The target is the HTH LytTR-type domain-containing protein from Leptospira perolatii.

Target sequence: MPPIVADGVFLKTVTGPIFIRNDFILFISAEGKHCQVHTKDERIEVIGTLKEVIERTNPVLFKRVHRQYILNLTHLCYIKYSTTSRRHTAVLDDDDKTEVPVSEIYL

Starting nanobody (VHH), numbered sequentially like the target: QVQLQESGGGLVQPGGSLRLSCAASGSISSGEVMGWYRQAPGKQREPVAISAENFPANYAEPVKGRFTISRDNAQNKVYLQMNSLKPEDTAVYYCWLRGTGDRITSWGQGTQVTVSS

All structures and binding effects described here come from computational prediction, and none has been measured.

## Round 1: F55W and R98H

With F55W in CDR2 and R98H in CDR3, predicted binding is far weaker, and the starting design remains the reference. In that design, binder F55 lies against target K63, V65, L73, L76, I79, V102 and L107, a largely hydrophobic patch, while binder R98 forms a salt bridge with target D93. The variant cannot be placed reliably on the target. Tryptophan may be too bulky, or the shorter, mostly neutral histidine may give up the salt bridge, but the two effects cannot be separated.

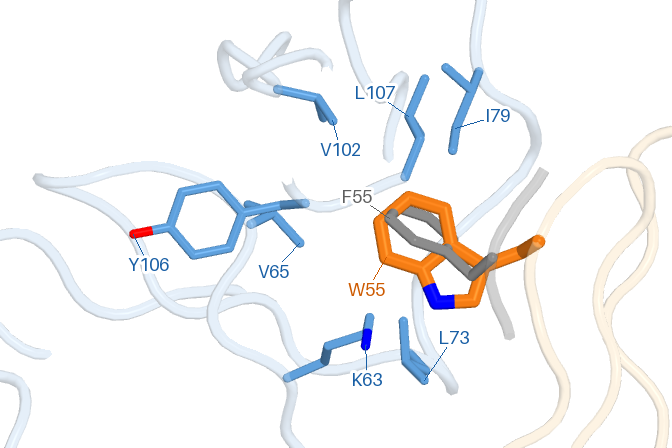
F55W, with the old side chain in gray, the new one in orange, and target residues including K63, L73, I79 and L107 in blue. In every panel, a dashed line is a polar contact in that particular model; only those that persist from model to model count as bonds in the text.

## Round 2: N58Y

The CDR2 substitution N58Y is predicted to bind far worse than the reference and is dropped. Binder N58 hydrogen-bonds to the backbone of target P59 and V60 and rests against V60. With tyrosine, the model finds no dependable binding arrangement. A large ring probably cannot reproduce the close polar contacts that a small amide makes with this loop.

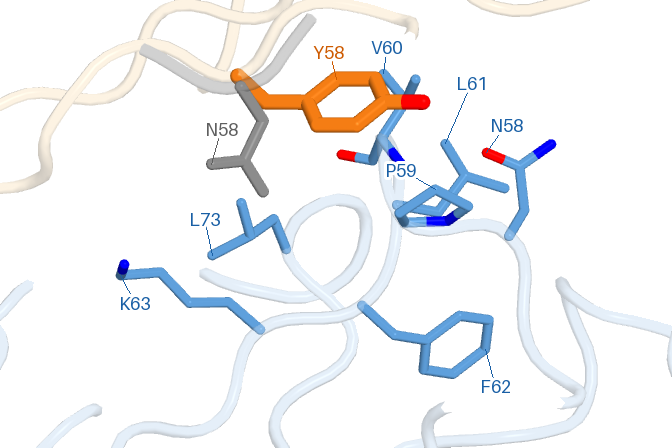
N58Y laid onto the earlier design's pose, beside target residues including P59, V60, L61 and K63.

## Round 3: G31H and R103W

G31H in CDR1 and R103W in CDR3 together leave predicted binding about the same, and neither is kept. Binder G31 grazes target C77, whereas H31 has no lasting partner. Binder R103 contacts target D93 and hydrogen-bonds to its backbone, but also sits near the like charge of target K97. W103 only brushes target D93 and D95. Relief of repulsion may offset the lost hydrogen bond, or these contacts may simply matter little.

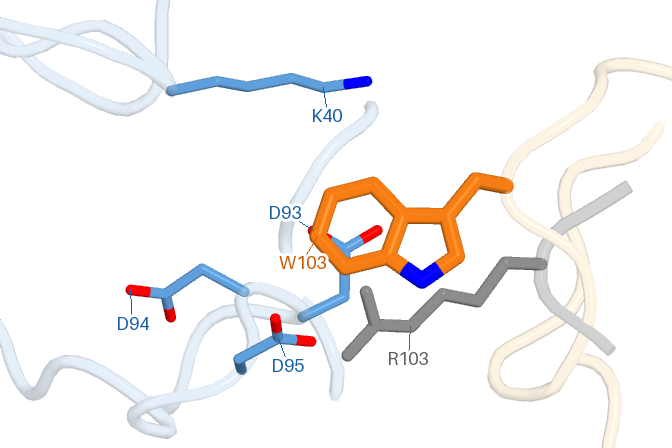
R103W, with the old binder laid onto the new pose, near target K40, D93, D94 and D95.

## Round 4: G31Q and R98K

Predicted binding is stronger with G31Q and R98K, and this variant becomes the reference. Binder Q31 reaches target Y78, where glycine only skimmed the neighboring C77. Binder K98 preserves the salt bridge to target D93 and also lies along target T74, H75 and L76. Elsewhere, binder F55 loses target L76, and binder R103 releases target D93. Lysine plausibly fits this surface more closely than arginine while supplying the same charge, although the gain could come from either substitution or both.

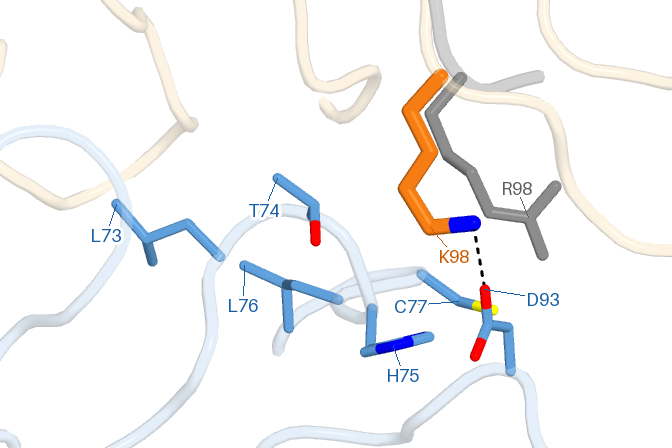
R98K with target L73, T74, H75, L76, C77 and D93.

## Round 5: N54I

N54I in CDR2 makes the nanobody more likely to bind, by the model, and is carried forward. Binder N54 contacts only target I79, while isoleucine extends to target H88 and L107 as well. Binder P56 also gains contact with target L107. Replacing a polar amide with a hydrocarbon side chain probably helps to bury the nonpolar surface of target I79 and L107.

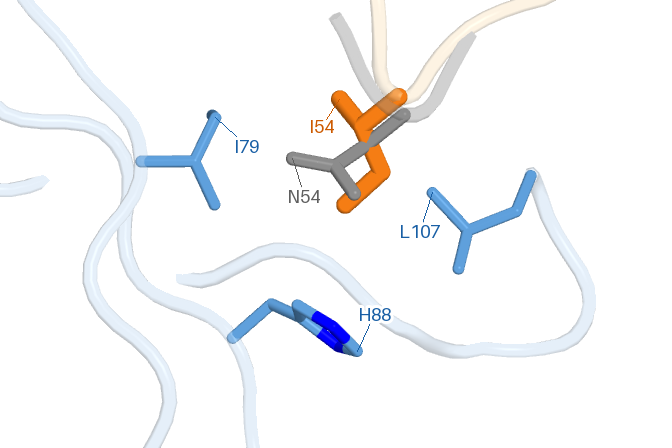
N54I beside target I79, H88 and L107.

## Round 6: E53S

The neighboring substitution E53S is predicted to bind better and joins the reference. Binder E53 has no consistent contact, and serine makes only glancing ones with target L76 and I79. Around it, binder A52 now meets target L73 and binder F55 regains target L76, while framework Q44 loses target V5. The likely benefit is the removal of a long, charged side chain beside a hydrophobic surface, which would let CDR2 settle against it.

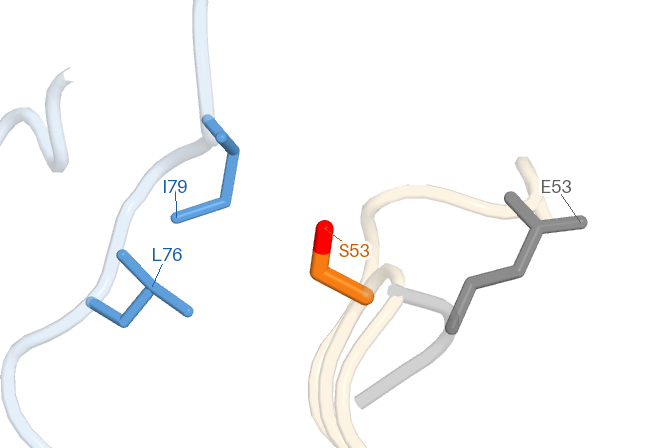
E53S near target L76 and I79.

## Round 7: V33T and I54V

Combining V33T in CDR1 with I54V weakens predicted binding, so the reference stands. Binder V33 makes a nonpolar contact with target L76, which threonine exchanges for a hydrogen bond to that residue's backbone. Binder V54, one carbon smaller than isoleucine, scarcely reaches target I79 and L107. Binder I50 gains target L61 and L73, but binder K98 loses its fit against target T74, H75 and L76. The lost packing appears to outweigh the new contacts, though neither substitution can be blamed individually.

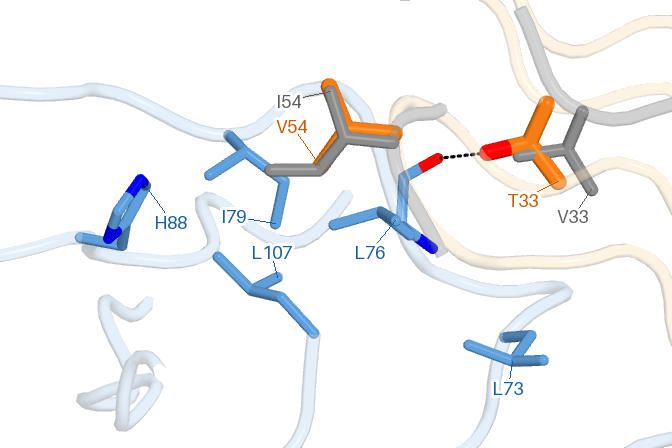
I54V and V33T with target L73, L76, I79, H88 and L107.

## Round 8: G101Y

G101Y in CDR3 has no clear effect on predicted binding and is not retained. Binder G101 does not engage the target consistently, whereas tyrosine leans on target Y78 and K97. At the same time, binder F55 loses target L76. The gain in one loop may be cancelled by the loss in another, so added contact need not mean a better design.

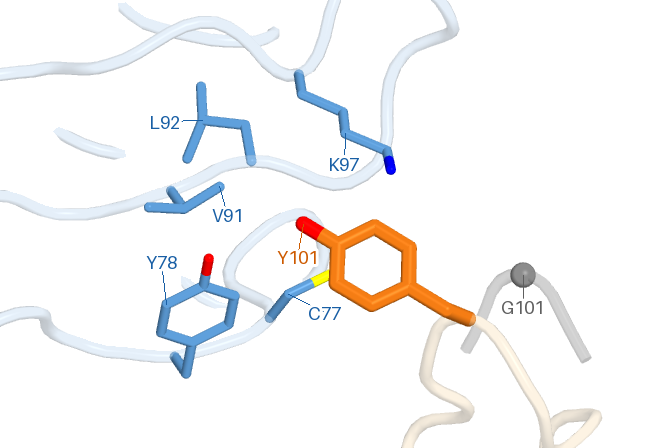
G101Y among target C77, Y78, V91, L92 and K97.

## Round 9: I104T

The CDR3 variant I104T is predicted to bind about as well as the reference, which stays in place. Neither isoleucine nor threonine holds a contact with the target, which probably explains why the change in polarity is tolerated. Binder K98 gains a hydrogen bond to the backbone of target L76, without evident benefit.

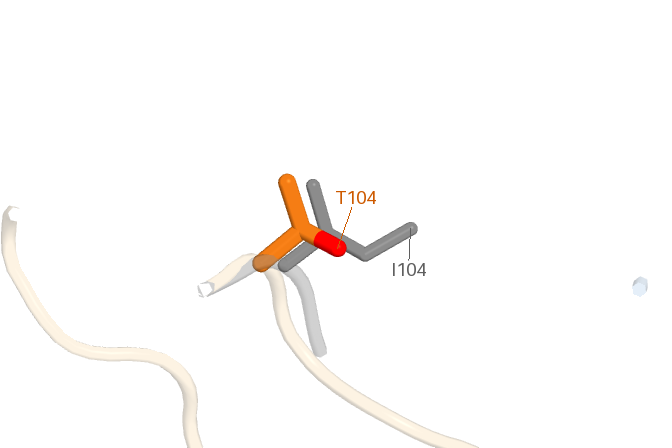
I104T, with no target residue close enough to be drawn.

## Round 10: D102S

Predicted binding is essentially unchanged by D102S, also in CDR3, and the substitution is set aside. Binder position 102 has no persistent partner before or after, and no contacts shift elsewhere. Its negative charge seems neither to help nor to hinder.

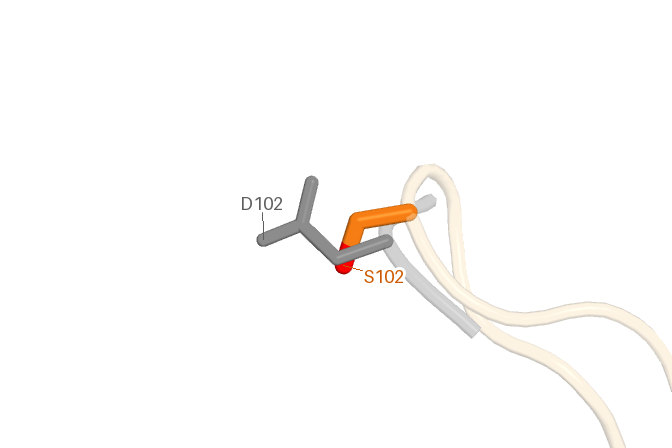
D102S, with no target residue within drawing distance.

## Round 11: N58V

With N58V, the nanobody is less likely to bind, by the model, and the reference keeps its asparagine. Valine still sits against target V60, but its side chain cannot form the hydrogen bonds to the backbone of target P59 and V60. Because valine is close to asparagine in size, the result points to those bonds as the important feature. Tyrosine's larger penalty in round 2 may reflect an additional cost of bulk.

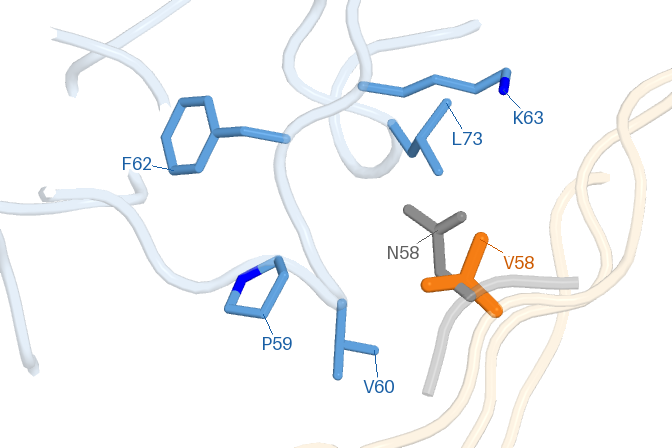
N58V beside target P59, V60, F62, K63 and L73.

## Round 12: E32S

E32S in CDR1 leaves predicted binding level with the reference and is not adopted. Neither side chain maintains contact with the target. Elsewhere, the backbone of binder G101 hydrogen-bonds to target K97, and binder R103 bonds to the backbone of target D93. Against this, R103 approaches the like charge of target K40, and binder K98 loses target L76. These indirect changes may roughly balance.

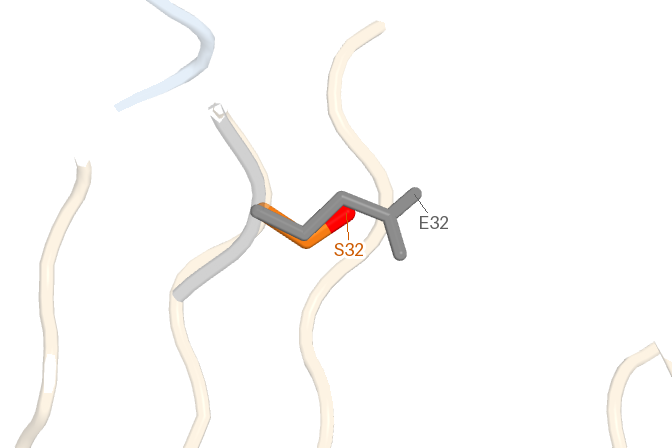
E32S, with no target residue near enough to show.

## Round 13: F55N

F55N is predicted to bind about the same as the reference, so phenylalanine stays. The ring's broad contact with the hydrophobic patch gives way to faint contacts between asparagine and target K63, Y106 and L107. Binder I54 picks up target K63 and V65, and binder I50 picks up target L73. Meanwhile, binder A52 loses target L73, and binder I54 and P56 lose target L107.

Neighboring side chains may cover part of the vacated surface, but the contacts do not fully explain so mild an outcome. A residue with extensive contacts is not necessarily indispensable.

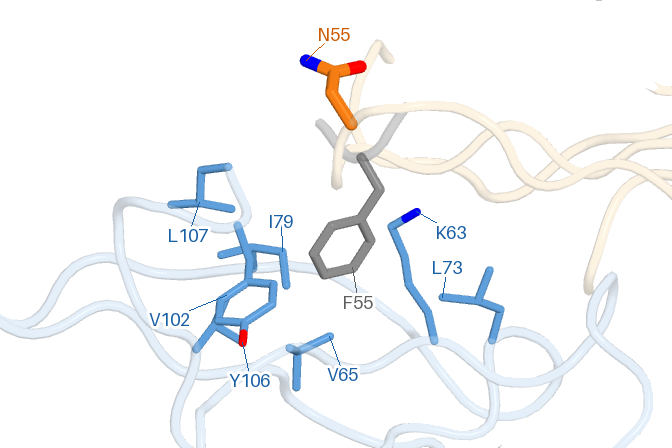
F55N with target K63, V65, L73, I79, V102, Y106 and L107.

## Round 14: S53G

S53G makes no appreciable difference to predicted binding, and the reference retains serine. Glycine gives up serine's marginal contacts with target L76 and I79 at no apparent cost. This supports the inference that round 6 owes its gain to removing glutamate, with little contribution from the serine hydroxyl.

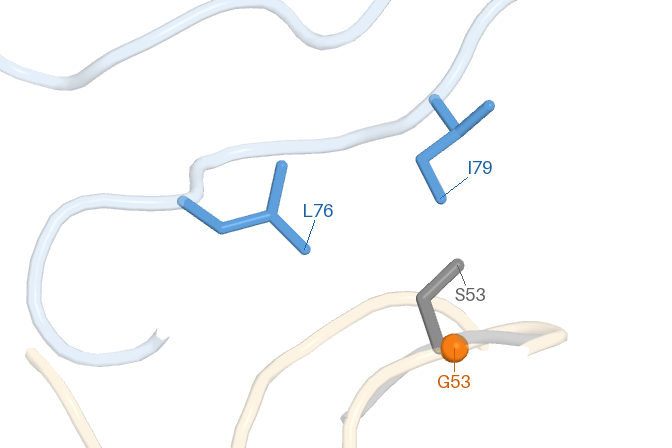
S53G near target L76 and I79.

## Round 15: I54M

By the model, I54M is about as likely to bind as the reference, and it is not carried forward. Methionine keeps isoleucine's contacts with target I79 and L107 and reaches target H88, which isoleucine no longer engages in the current reference. Binder S53 also settles against target I79. The site appears to accept a branched or an unbranched hydrophobic side chain, provided it has enough reach.

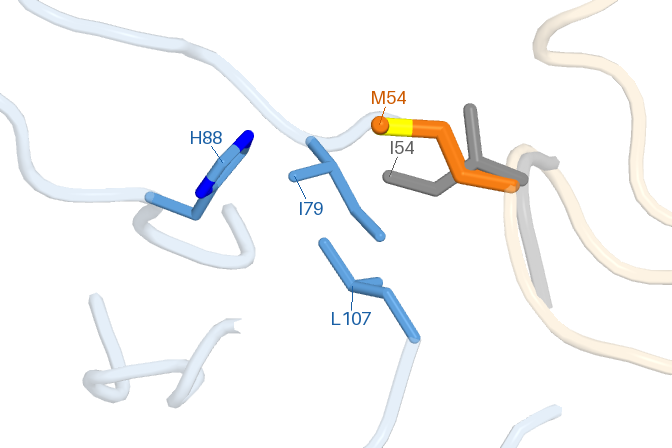
I54M beside target I79, H88 and L107.

## Round 16: N58L and T100P

The pairing of N58L with T100P in CDR3 is predicted to bind worse and is discarded. Binder L58 contacts target V60 and L73 but lacks asparagine's hydrogen bonds to the target backbone. Binder P100 just reaches target C77, where threonine had no regular contact. Binder I50 gains target L73, and binder K98 bonds to the backbone of target T74. However, binder Q31, F55 and W96 lose target Y78, L76 and T74, respectively. The missing amide fits the other results at position 58, although proline may also contribute by reshaping CDR3.

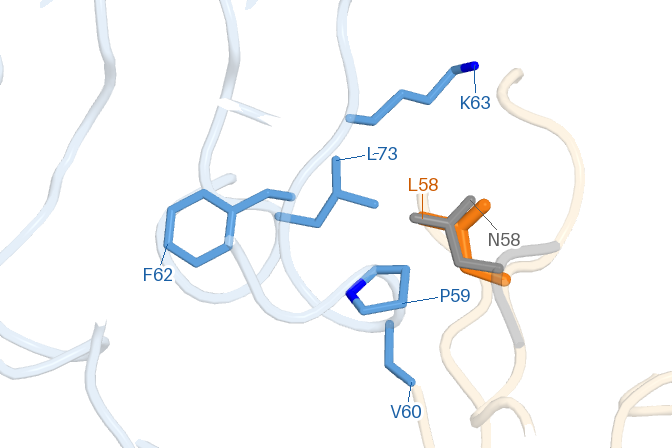
N58L with target P59, V60, F62, K63 and L73.

## Final design

The best design is the reference established in round 6. It carries G31Q, E53S, N54I and R98K, its interface is modelled with confidence, and its predicted binding is far stronger than that of the starting nanobody.

Final sequence: QVQLQESGGGLVQPGGSLRLSCAASGSISSQEVMGWYRQAPGKQREPVAISASIFPANYAEPVKGRFTISRDNAQNKVYLQMNSLKPEDTAVYYCWLKGTGDRITSWGQGTQVTVSS

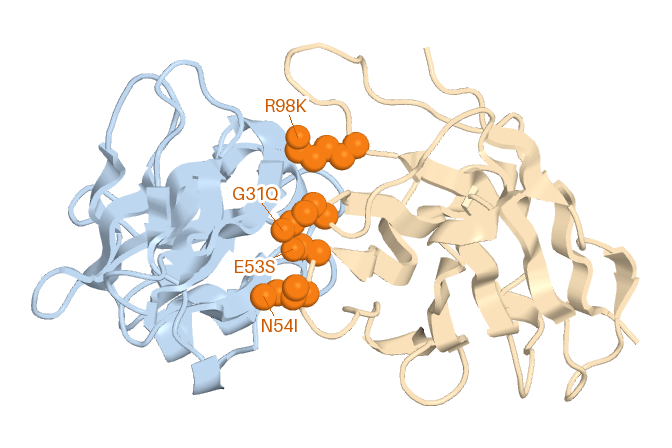
The whole final complex, with the target in pale blue, the binder in pale orange and the side chains that differ from the start as orange spheres.

## What the predictions favor

The predictions favor a binder that covers the target's hydrophobic surface with CDR2 and adds specific polar contacts around it. Binder position 54 suits a sizeable nonpolar side chain, isoleucine or methionine, against target I79 and L107. Position 53 suits a small, uncharged residue such as serine or glycine. Binder F55 spans the patch, although asparagine is tolerated there in the final background. Further nonpolar contact comes from binder P47 and I50 on target V60, binder A52 on target L73, binder V33 on target L76, and binder P56 on target L107.

The clearest polar preference is for binder N58, whose amide bonds to the backbone of target P59 and V60. Binder K98 and Q31 are favored as a pair. K98 forms a salt bridge with target D93 and, like binder W96, rests on target T74. Q31 lies against target Y78 and, in the final model, hydrogen-bonds to the backbone of target I79.

The predictions argue against aromatic or aliphatic replacements for binder N58, glutamate at 53 and asparagine at 54. They also disfavor F55W with R98H, and V33T with I54V, each tested only in combination. The substitutions tried at binder positions 32 and 101 to 104 offer no predicted gain, even where they add contacts.